The nanobody in this chapter covers a patch on a DinB-like domain-containing protein from Chloroflexota, made up of one short helical stretch and two loop segments. The patch is mixed in character: hydrophobic side chains sit close to arginines, glutamates and small polar residues, so a binder must bury greasy surface and answer charge within a small area. The sequence shown for the target may be a single domain of the full protein.

The target sequence is: MLPTEAILAAHRRNWDMIDTALSELDYDLLTRRPEDHCNSVAWILWHMSRVLDTFINTRLMSREQVWGKNGWVSQFNVPDHLEDRGVGWTEQDVSLWTPPEKDIQLGYYEEVKAVFNSSVHELTNDHLAESRIILPVETPRLVADALGQVTWDAIAHGGQIAYLRGLFVGNGWHR

The starting nanobody sequence is: DVQLQASGGGSVQAGGSLRLSCVASQNLDDGYALGWYRQVPGSQRERVALILKDVSEYAGSVEGRFTISRDNAKNSIYLQMNNLKPEDSAVYYCRAEGDKLYWGQGTQVTVSS

The two are predicted to dock like this:
Amino acid sequence: MLPTEAILAAHRRNWDMIDTALSELDYDLLTRRPEDHCNSVAWILWHMSRVLDTFINTRLMSREQVWGKNGWVSQFNVPDHLEDRGVGWTEQDVSLWTPPEKDIQLGYYEEVKAVFNSSVHELTNDHLAESRIILPVETPRLVADALGQVTWDAIAHGGQIAYLRGLFVGNGWHR
Amino acid sequence: DVQLQASGGGSVQAGGSLRLSCVASQNLDDGYALGWYRQVPGSQRERVALILKDVSEYAGSVEGRFTISRDNAKNSIYLQMNNLKPEDSAVYYCRAEGDKLYWGQGTQVTVSS
């Protein structure tokens, strides 16, 4: 078993959880914040997808992100003056953002999921053992360490999405 | 958007030196990871060197021979290439990574035996 198979197994369970959580949320619930200082499912899904896209395409593979390459950036209504992964957004920034339709939100997530899966599947043990500067860490680190970080981030956000689904429409589907 | 213009390529005999330059269209703050990549036909682009703030790192094949540096006043990064070998022949690209990834146009380096 390759180390990447264990990582992909964790992501697969996370994506299955997310997919199930999203399936019964309409636009109103996707964009709802439980309180004014909270993020919506829409924001969390977009932020998580942007982090994965940036990591796998820009930082690891040195290639164009699907965000720009496939035109998603023009469909998400992100204000020009704000950081376009959601980093540093204030509660007012989130409140003023109008997320796109559900099928646009999920379309981007699905493309990122596919590219991430195929790209991680192709990583070798030699590539994982490379040490280099991989942002946001500003000193050389292992590719394996960076992959672990992005995996932790995605699973944390998956848990946030699942929790909000339960808050809005009850658990019943997953406990 | 950031535009990057690379220059300084050329032909040189093995053991020689070249200095590549890359000029950015705007000032890049010190949060940008700046670097040089190279590519031979039929291969993927290969990392040569990166610099972030005062930390530099190099591919093993060039360590000790190449030096990356930056001059913020001129919006420029440089690659000093010493003791060049035929296997260093490639198209060299400068790269800037911040919230987005920007590439320069390539500059050809050819090292003769």

Residues are numbered sequentially along each chain as shown, not by an antibody numbering scheme. Structures and effects alike are computed: each effect comes from a structure prediction model's assessment of the interface, and no experiment has confirmed any of them.

In the starting model, the second CDR loop of the binder lies over the target's loop around Ile133. Binder Leu50, Leu52, Val55 and Glu57 all contact that isoleucine, and Glu57 also hydrogen-bonds through its side chain to the Ile133 backbone. Binder Lys53 forms a salt bridge with target Glu138. From the first CDR loop, Ala33 touches target Leu135. The third CDR loop reaches the helical residues, where binder Glu97 pairs with target Arg59 and binder Leu101 rests against target Thr58. One feature looks awkward: framework Arg47 of the binder lies near target Arg132, a residue of like charge.

The first variant carries R95Y, in the third CDR loop. In the parent sequence, Arg95 hydrogen-bonds through its side chain to the backbone of target Thr58. The mutation is predicted to be harmful, and the parent sequence is kept. The model gives no dependable placement for Tyr95, so its contacts cannot be read. A plausible reason is that tyrosine, uncharged and differently shaped, does not replace the polar contact made by arginine.

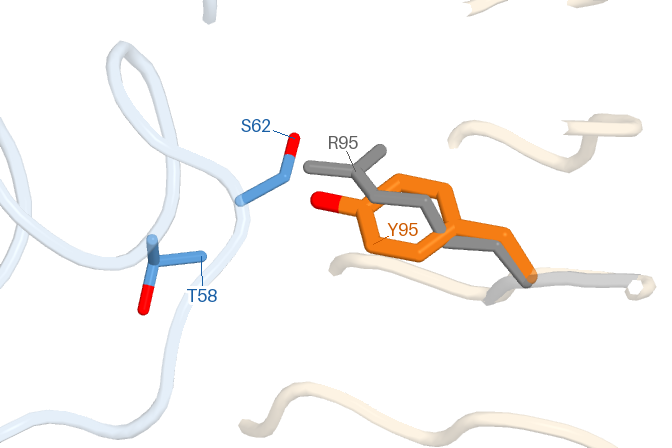
R95Y, laid onto the pose of the earlier design, with the old side chain in gray, the new one in orange and target residues Thr58 and Ser62 in blue. Here and below, any dashes link polar atoms that lie close in one sampled model; the discussion ignores those that don't recur across predictions.

The next variant combines A33V/L52N. Ala33, in the first CDR loop, touches target Leu135, while Leu52, in the second, lies against target Ile133 and Glu138. The predicted effect of the pair is positive, and the double variant becomes the parent sequence. Val33 now meets both Ile133 and Leu135 of the target, and Asn52 keeps its contact with Ile133 while its side chain hydrogen-bonds to the backbone of Glu138. Elsewhere, binder Arg95 gains a hydrogen bond to target Ser62, whereas Glu57 loses its bond to the Ile133 backbone. Added hydrophobic contact at 33 and a polar partner at 52 probably both suit the site, but the two mutations are not tested apart.

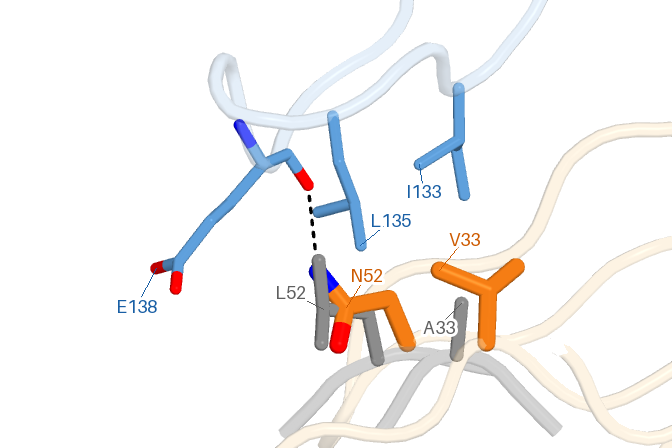
A33V and L52N, shown with target residues Ile133, Leu135 and Glu138.

I51R changes a residue in the middle of the second CDR loop. Ile51 makes only marginal contact with target Ile133. The variant is nevertheless predicted to bind far worse, and the parent sequence stands. No trustworthy position emerges for Arg51. The lost contact is too small to explain so large an effect; perhaps a charged side chain is poorly tolerated where a hydrophobic one sat, though the contacts do not show this.

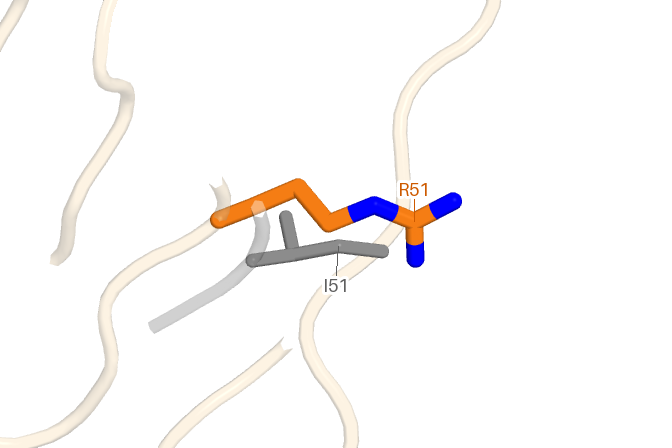
I51R in close-up, with no target residue near enough to be drawn.

V33Y/D99S alters the first and third CDR loops together. In the parent sequence, Val33 lies against target Ile133 and Leu135, and Asp99 only grazes target Gln65. The pair is predicted to be strongly deleterious and is not carried forward. Neither new residue can be placed with confidence. Tyrosine is much larger than valine and may not fit the space beside the two hydrophobic target residues, but the variant does not separate its effect from that of D99S.

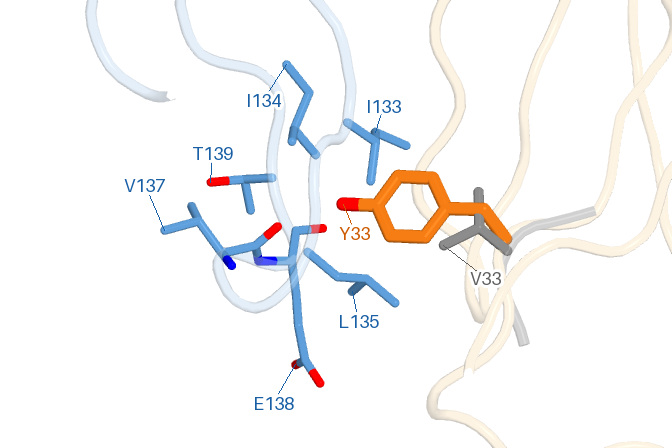
V33Y, laid onto the pose of the earlier design, with target residues Ile133, Ile134, Leu135, Val137, Glu138 and Thr139.

E57L falls at the far end of the second CDR loop, where Glu57 contacts target Arg132, Ile133 and Pro140. A large predicted loss follows, and the parent sequence remains in place. The model offers no reliable pose from which to read the contacts of Leu57. Leucine can supply hydrophobic surface but no negative charge, and that charge is likely to matter beside target Arg132.

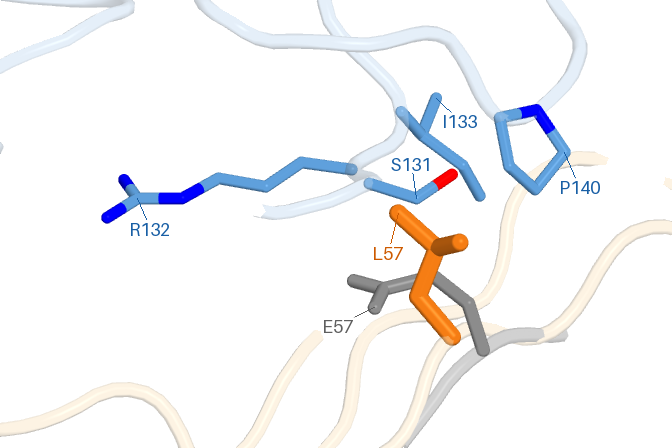
E57L, laid onto the pose of the earlier design, with target residues Ser131, Arg132, Ile133 and Pro140.

L50F enlarges a hydrophobic residue at the start of the second CDR loop. Leu50 has only slight contact with target Ile133 in the current parent sequence. The predicted effect is strongly negative, so leucine is retained. The interface of the phenylalanine variant is not confidently modelled. The added aromatic bulk may be hard to accommodate here, although the weak contact of the original residue does not by itself account for the size of the loss.

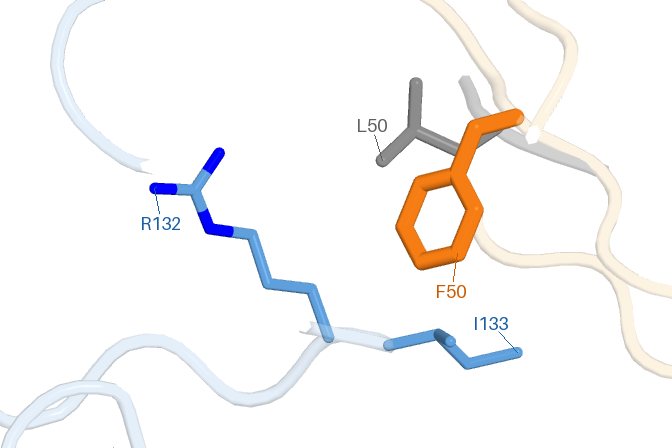
L50F, shown with target residues Arg132 and Ile133.

N52P returns to the second CDR loop. Asn52 touches target Ile133 and hydrogen-bonds through its side chain to the backbone of target Glu138. The variant is predicted to be severely harmful, and Asn52 stays in the parent sequence. Where Pro52 would lie is left uncertain by the model. Proline's side chain cannot form a hydrogen bond, so the link to Glu138 is presumably lost.

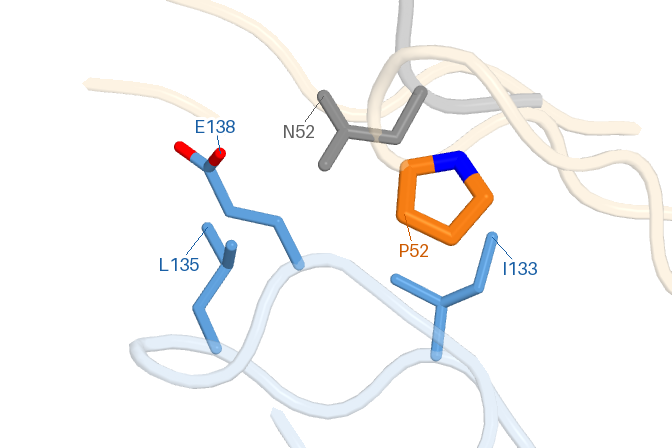
N52P, laid onto the pose of the earlier design, with target residues Ile133, Leu135 and Glu138.

E57S puts a small polar side chain where Glu57 meets target Arg132, Ile133 and Pro140. This variant, too, is predicted to bind far worse than the parent sequence, which is unchanged. The contacts of Ser57 cannot be assigned with any certainty. Serine is polar but neutral, which suggests that polarity alone does not substitute for an acid next to target Arg132.

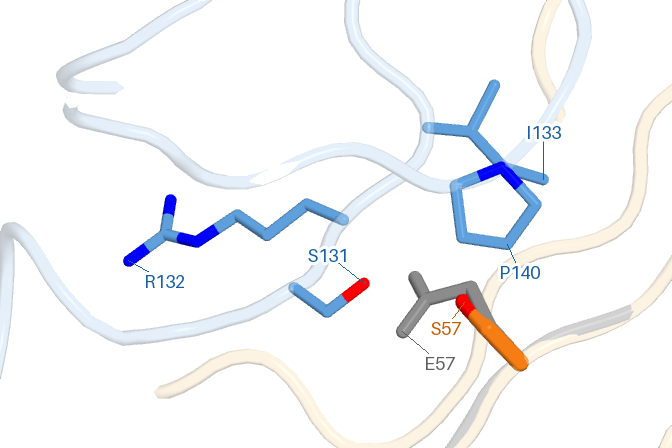
E57S, laid onto the pose of the earlier design, with target residues Ser131, Arg132, Ile133 and Pro140.

E97D/L101N alters two positions in the third CDR loop. Glu97 contacts target Thr58 and forms a salt bridge with target Arg59, while Leu101 lies against target Thr58, Ser62 and Arg63. Together the mutations are predicted to be highly deleterious, and neither is adopted. No firm pose is available for either new side chain. Aspartate is shorter than glutamate and asparagine is less hydrophobic than leucine, so either change could weaken this edge, and the variant cannot say which dominates.

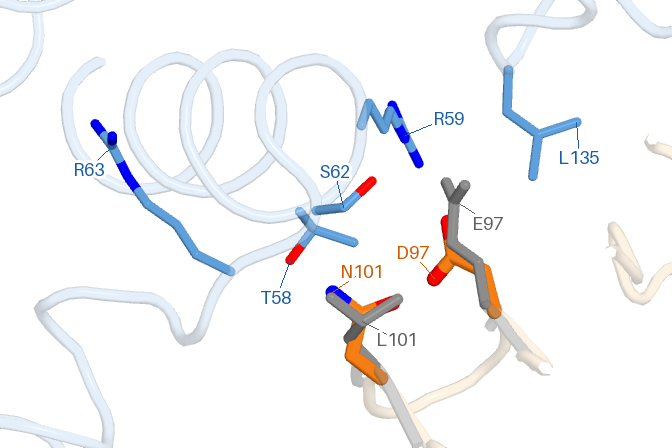
E97D and L101N, laid onto the pose of the earlier design, with target residues Thr58, Arg59, Ser62, Arg63 and Leu135.

E57D keeps the negative charge at position 57 but shortens the side chain. Glu57 in the parent sequence contacts target Arg132, Ile133 and Pro140, without a hydrogen bond. The mutation is predicted to be beneficial, and Asp57 enters the parent sequence. It still touches Arg132 and Ile133, gives up Pro140, and hydrogen-bonds through its side chain to the backbone of Ile133. The shorter acid probably helps by combining the retained charge with this polar contact.

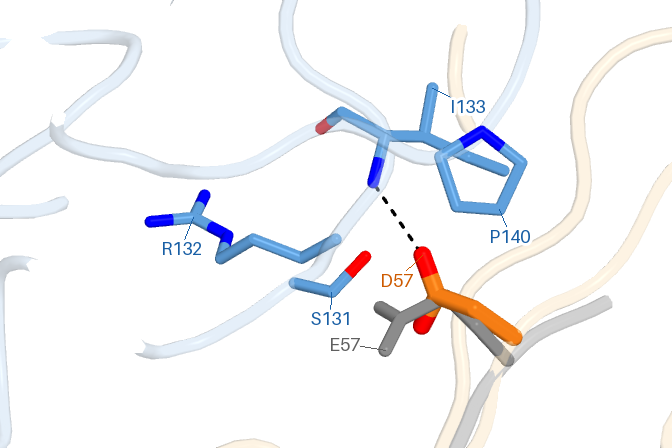
E57D, shown with target residues Ser131, Arg132, Ile133 and Pro140.

V55N exchanges a hydrophobic residue of the second CDR loop for a polar one. Val55 now rests against target Thr139 and Pro140. The mutation is predicted to be roughly neutral, and valine is kept. Asn55 retains both contacts and adds a side-chain hydrogen bond to the backbone of target Glu138, but the salt bridge between binder Lys53 and Glu138 disappears. One polar interaction gained and another lost may simply offset each other.

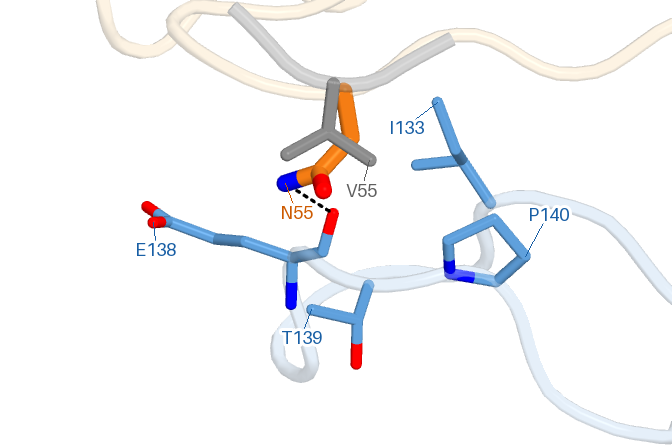
V55N, shown with target residues Ile133, Glu138, Thr139 and Pro140.

E97T/L101F changes the same two third-loop positions as the earlier E97D/L101N. Glu97 touches target Thr58 and holds its salt bridge with target Arg59; Leu101 contacts target Thr58, Ser62 and Arg63. The pair brings a large predicted loss, leaving the parent sequence as it was. The modelled complex is too uncertain to show what replaces these contacts. Threonine has no charge to offer Arg59, which is a likely contributor, but the larger Phe101 may also be at fault.

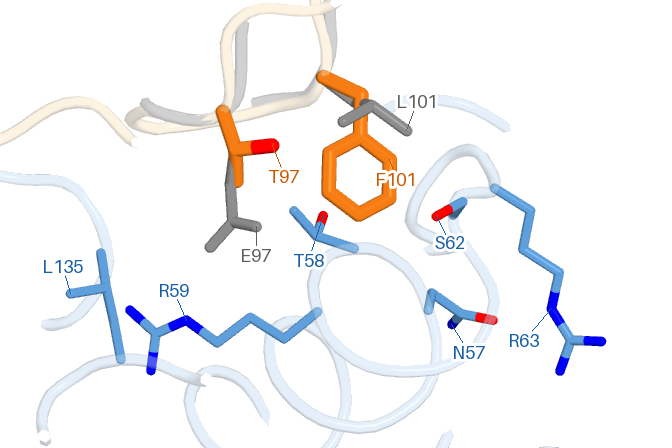
E97T and L101F, laid onto the pose of the earlier design, with target residues Asn57, Thr58, Arg59, Ser62, Arg63 and Leu135.

N52Y places a large aromatic residue in the second CDR loop. Asn52 contacts target Ile133 and hydrogen-bonds to the backbone of target Glu138. The variant is predicted to bind better, and Tyr52 becomes part of the parent sequence. Its side chain reaches Ile133, Leu135 and Glu138 of the target, and a hydrogen bond to Glu138 itself takes the place of the one to its backbone. Tyrosine likely suits this spot because it joins a broad hydrophobic surface to a polar hydroxyl.

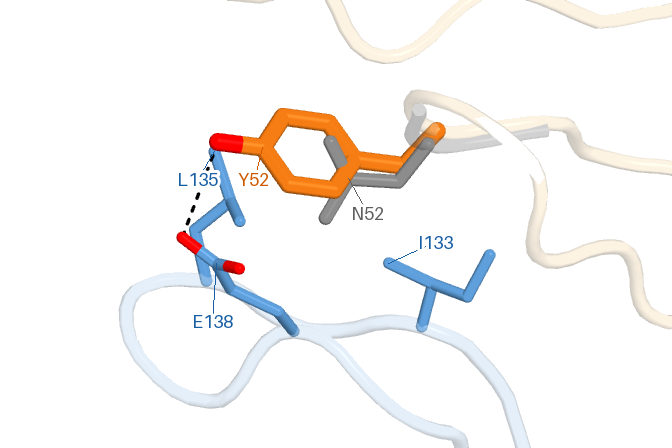
N52Y, shown with target residues Ile133, Leu135 and Glu138.

G31T/Y52M pairs a change in the first CDR loop with one in the second. Gly31 comes only marginally near target Leu135, whereas Tyr52 covers target Ile133, Leu135 and Glu138 and hydrogen-bonds to Glu138. The predicted effect is strongly negative, and both original residues are retained. Thr31 keeps the same slight contact, and Met52 still lies against all three target residues but makes no hydrogen bond. That missing bond is a reasonable suspect, though it hardly explains the full loss, and a contribution from G31T cannot be excluded.

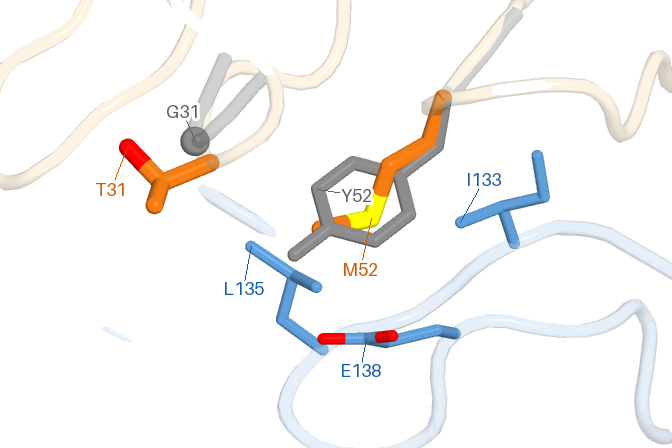
G31T and Y52M, shown with target residues Ile133, Leu135 and Glu138.

Y52T/D57S changes both ends of the second CDR loop's contact with the target. Tyr52 covers target Ile133, Leu135 and Glu138 and hydrogen-bonds to Glu138; Asp57 touches target Arg132 and Ile133 and hydrogen-bonds to the Ile133 backbone. The double variant is predicted to be far worse, and the parent sequence is preserved. Neither replacement settles into a pose that can be trusted. Threonine offers much less surface than tyrosine and serine lacks the acid's charge, so both may contribute, in proportions the pair does not reveal.

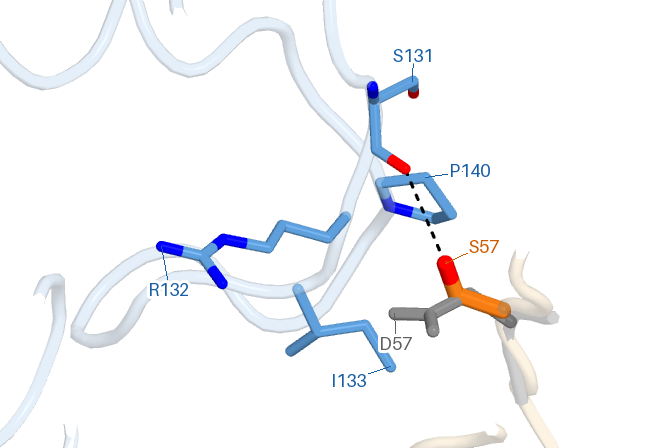
D57S, shown with target residues Ser131, Arg132, Ile133 and Pro140.

The best design overall is therefore the parent sequence established by N52Y, which differs from the starting nanobody by A33V, L52Y and E57D and is predicted to bind far better. Its sequence is: DVQLQASGGGSVQAGGSLRLSCVASQNLDDGYVLGWYRQVPGSQRERVALIYKDVSDYAGSVEGRFTISRDNAKNSIYLQMNNLKPEDSAVYYCRAEGDKLYWGQGTQVTVSS

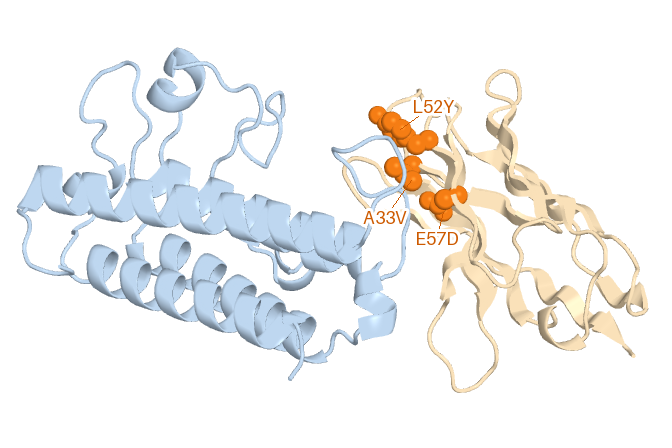
The whole final complex, with the target in pale blue, the binder in pale orange and the side chains that differ from the start as orange spheres.

Taken together, the predictions favor a binder that presses a hydrophobic second CDR loop against target Ile133 and Leu135 and surrounds it with well-placed polar and charged groups. Position 57 gives the clearest lesson. It wants an acid beside target Arg132, with aspartate preferred to glutamate, while leucine and serine are each predicted to be very harmful on their own. Position 52 favors tyrosine, which combines surface with a hydrogen bond to target Glu138. Asparagine is workable there and proline is not; methionine and threonine also fare badly, but only alongside other mutations.

At position 33, a compact hydrophobic residue such as valine appears suitable, although its benefit is seen only together with a change at 52, and the case against tyrosine is similarly confounded. Leucine at 50 and isoleucine at 51 are best left alone, since phenylalanine at the first and arginine at the second are predicted to be costly. Position 55 is more forgiving, accepting valine or asparagine with little difference.

In the third CDR loop, the predictions support keeping Arg95, which hydrogen-bonds to the Thr58 backbone and to Ser62 of the target, rather than tyrosine. They also favor retaining Glu97 opposite target Arg59 and Leu101 against target Ser62 and Arg63, but those two are only ever changed together, so their separate importance remains open. What to avoid, on this evidence, is removing the acid at 57, introducing charge at 51 or adding aromatic bulk at 50.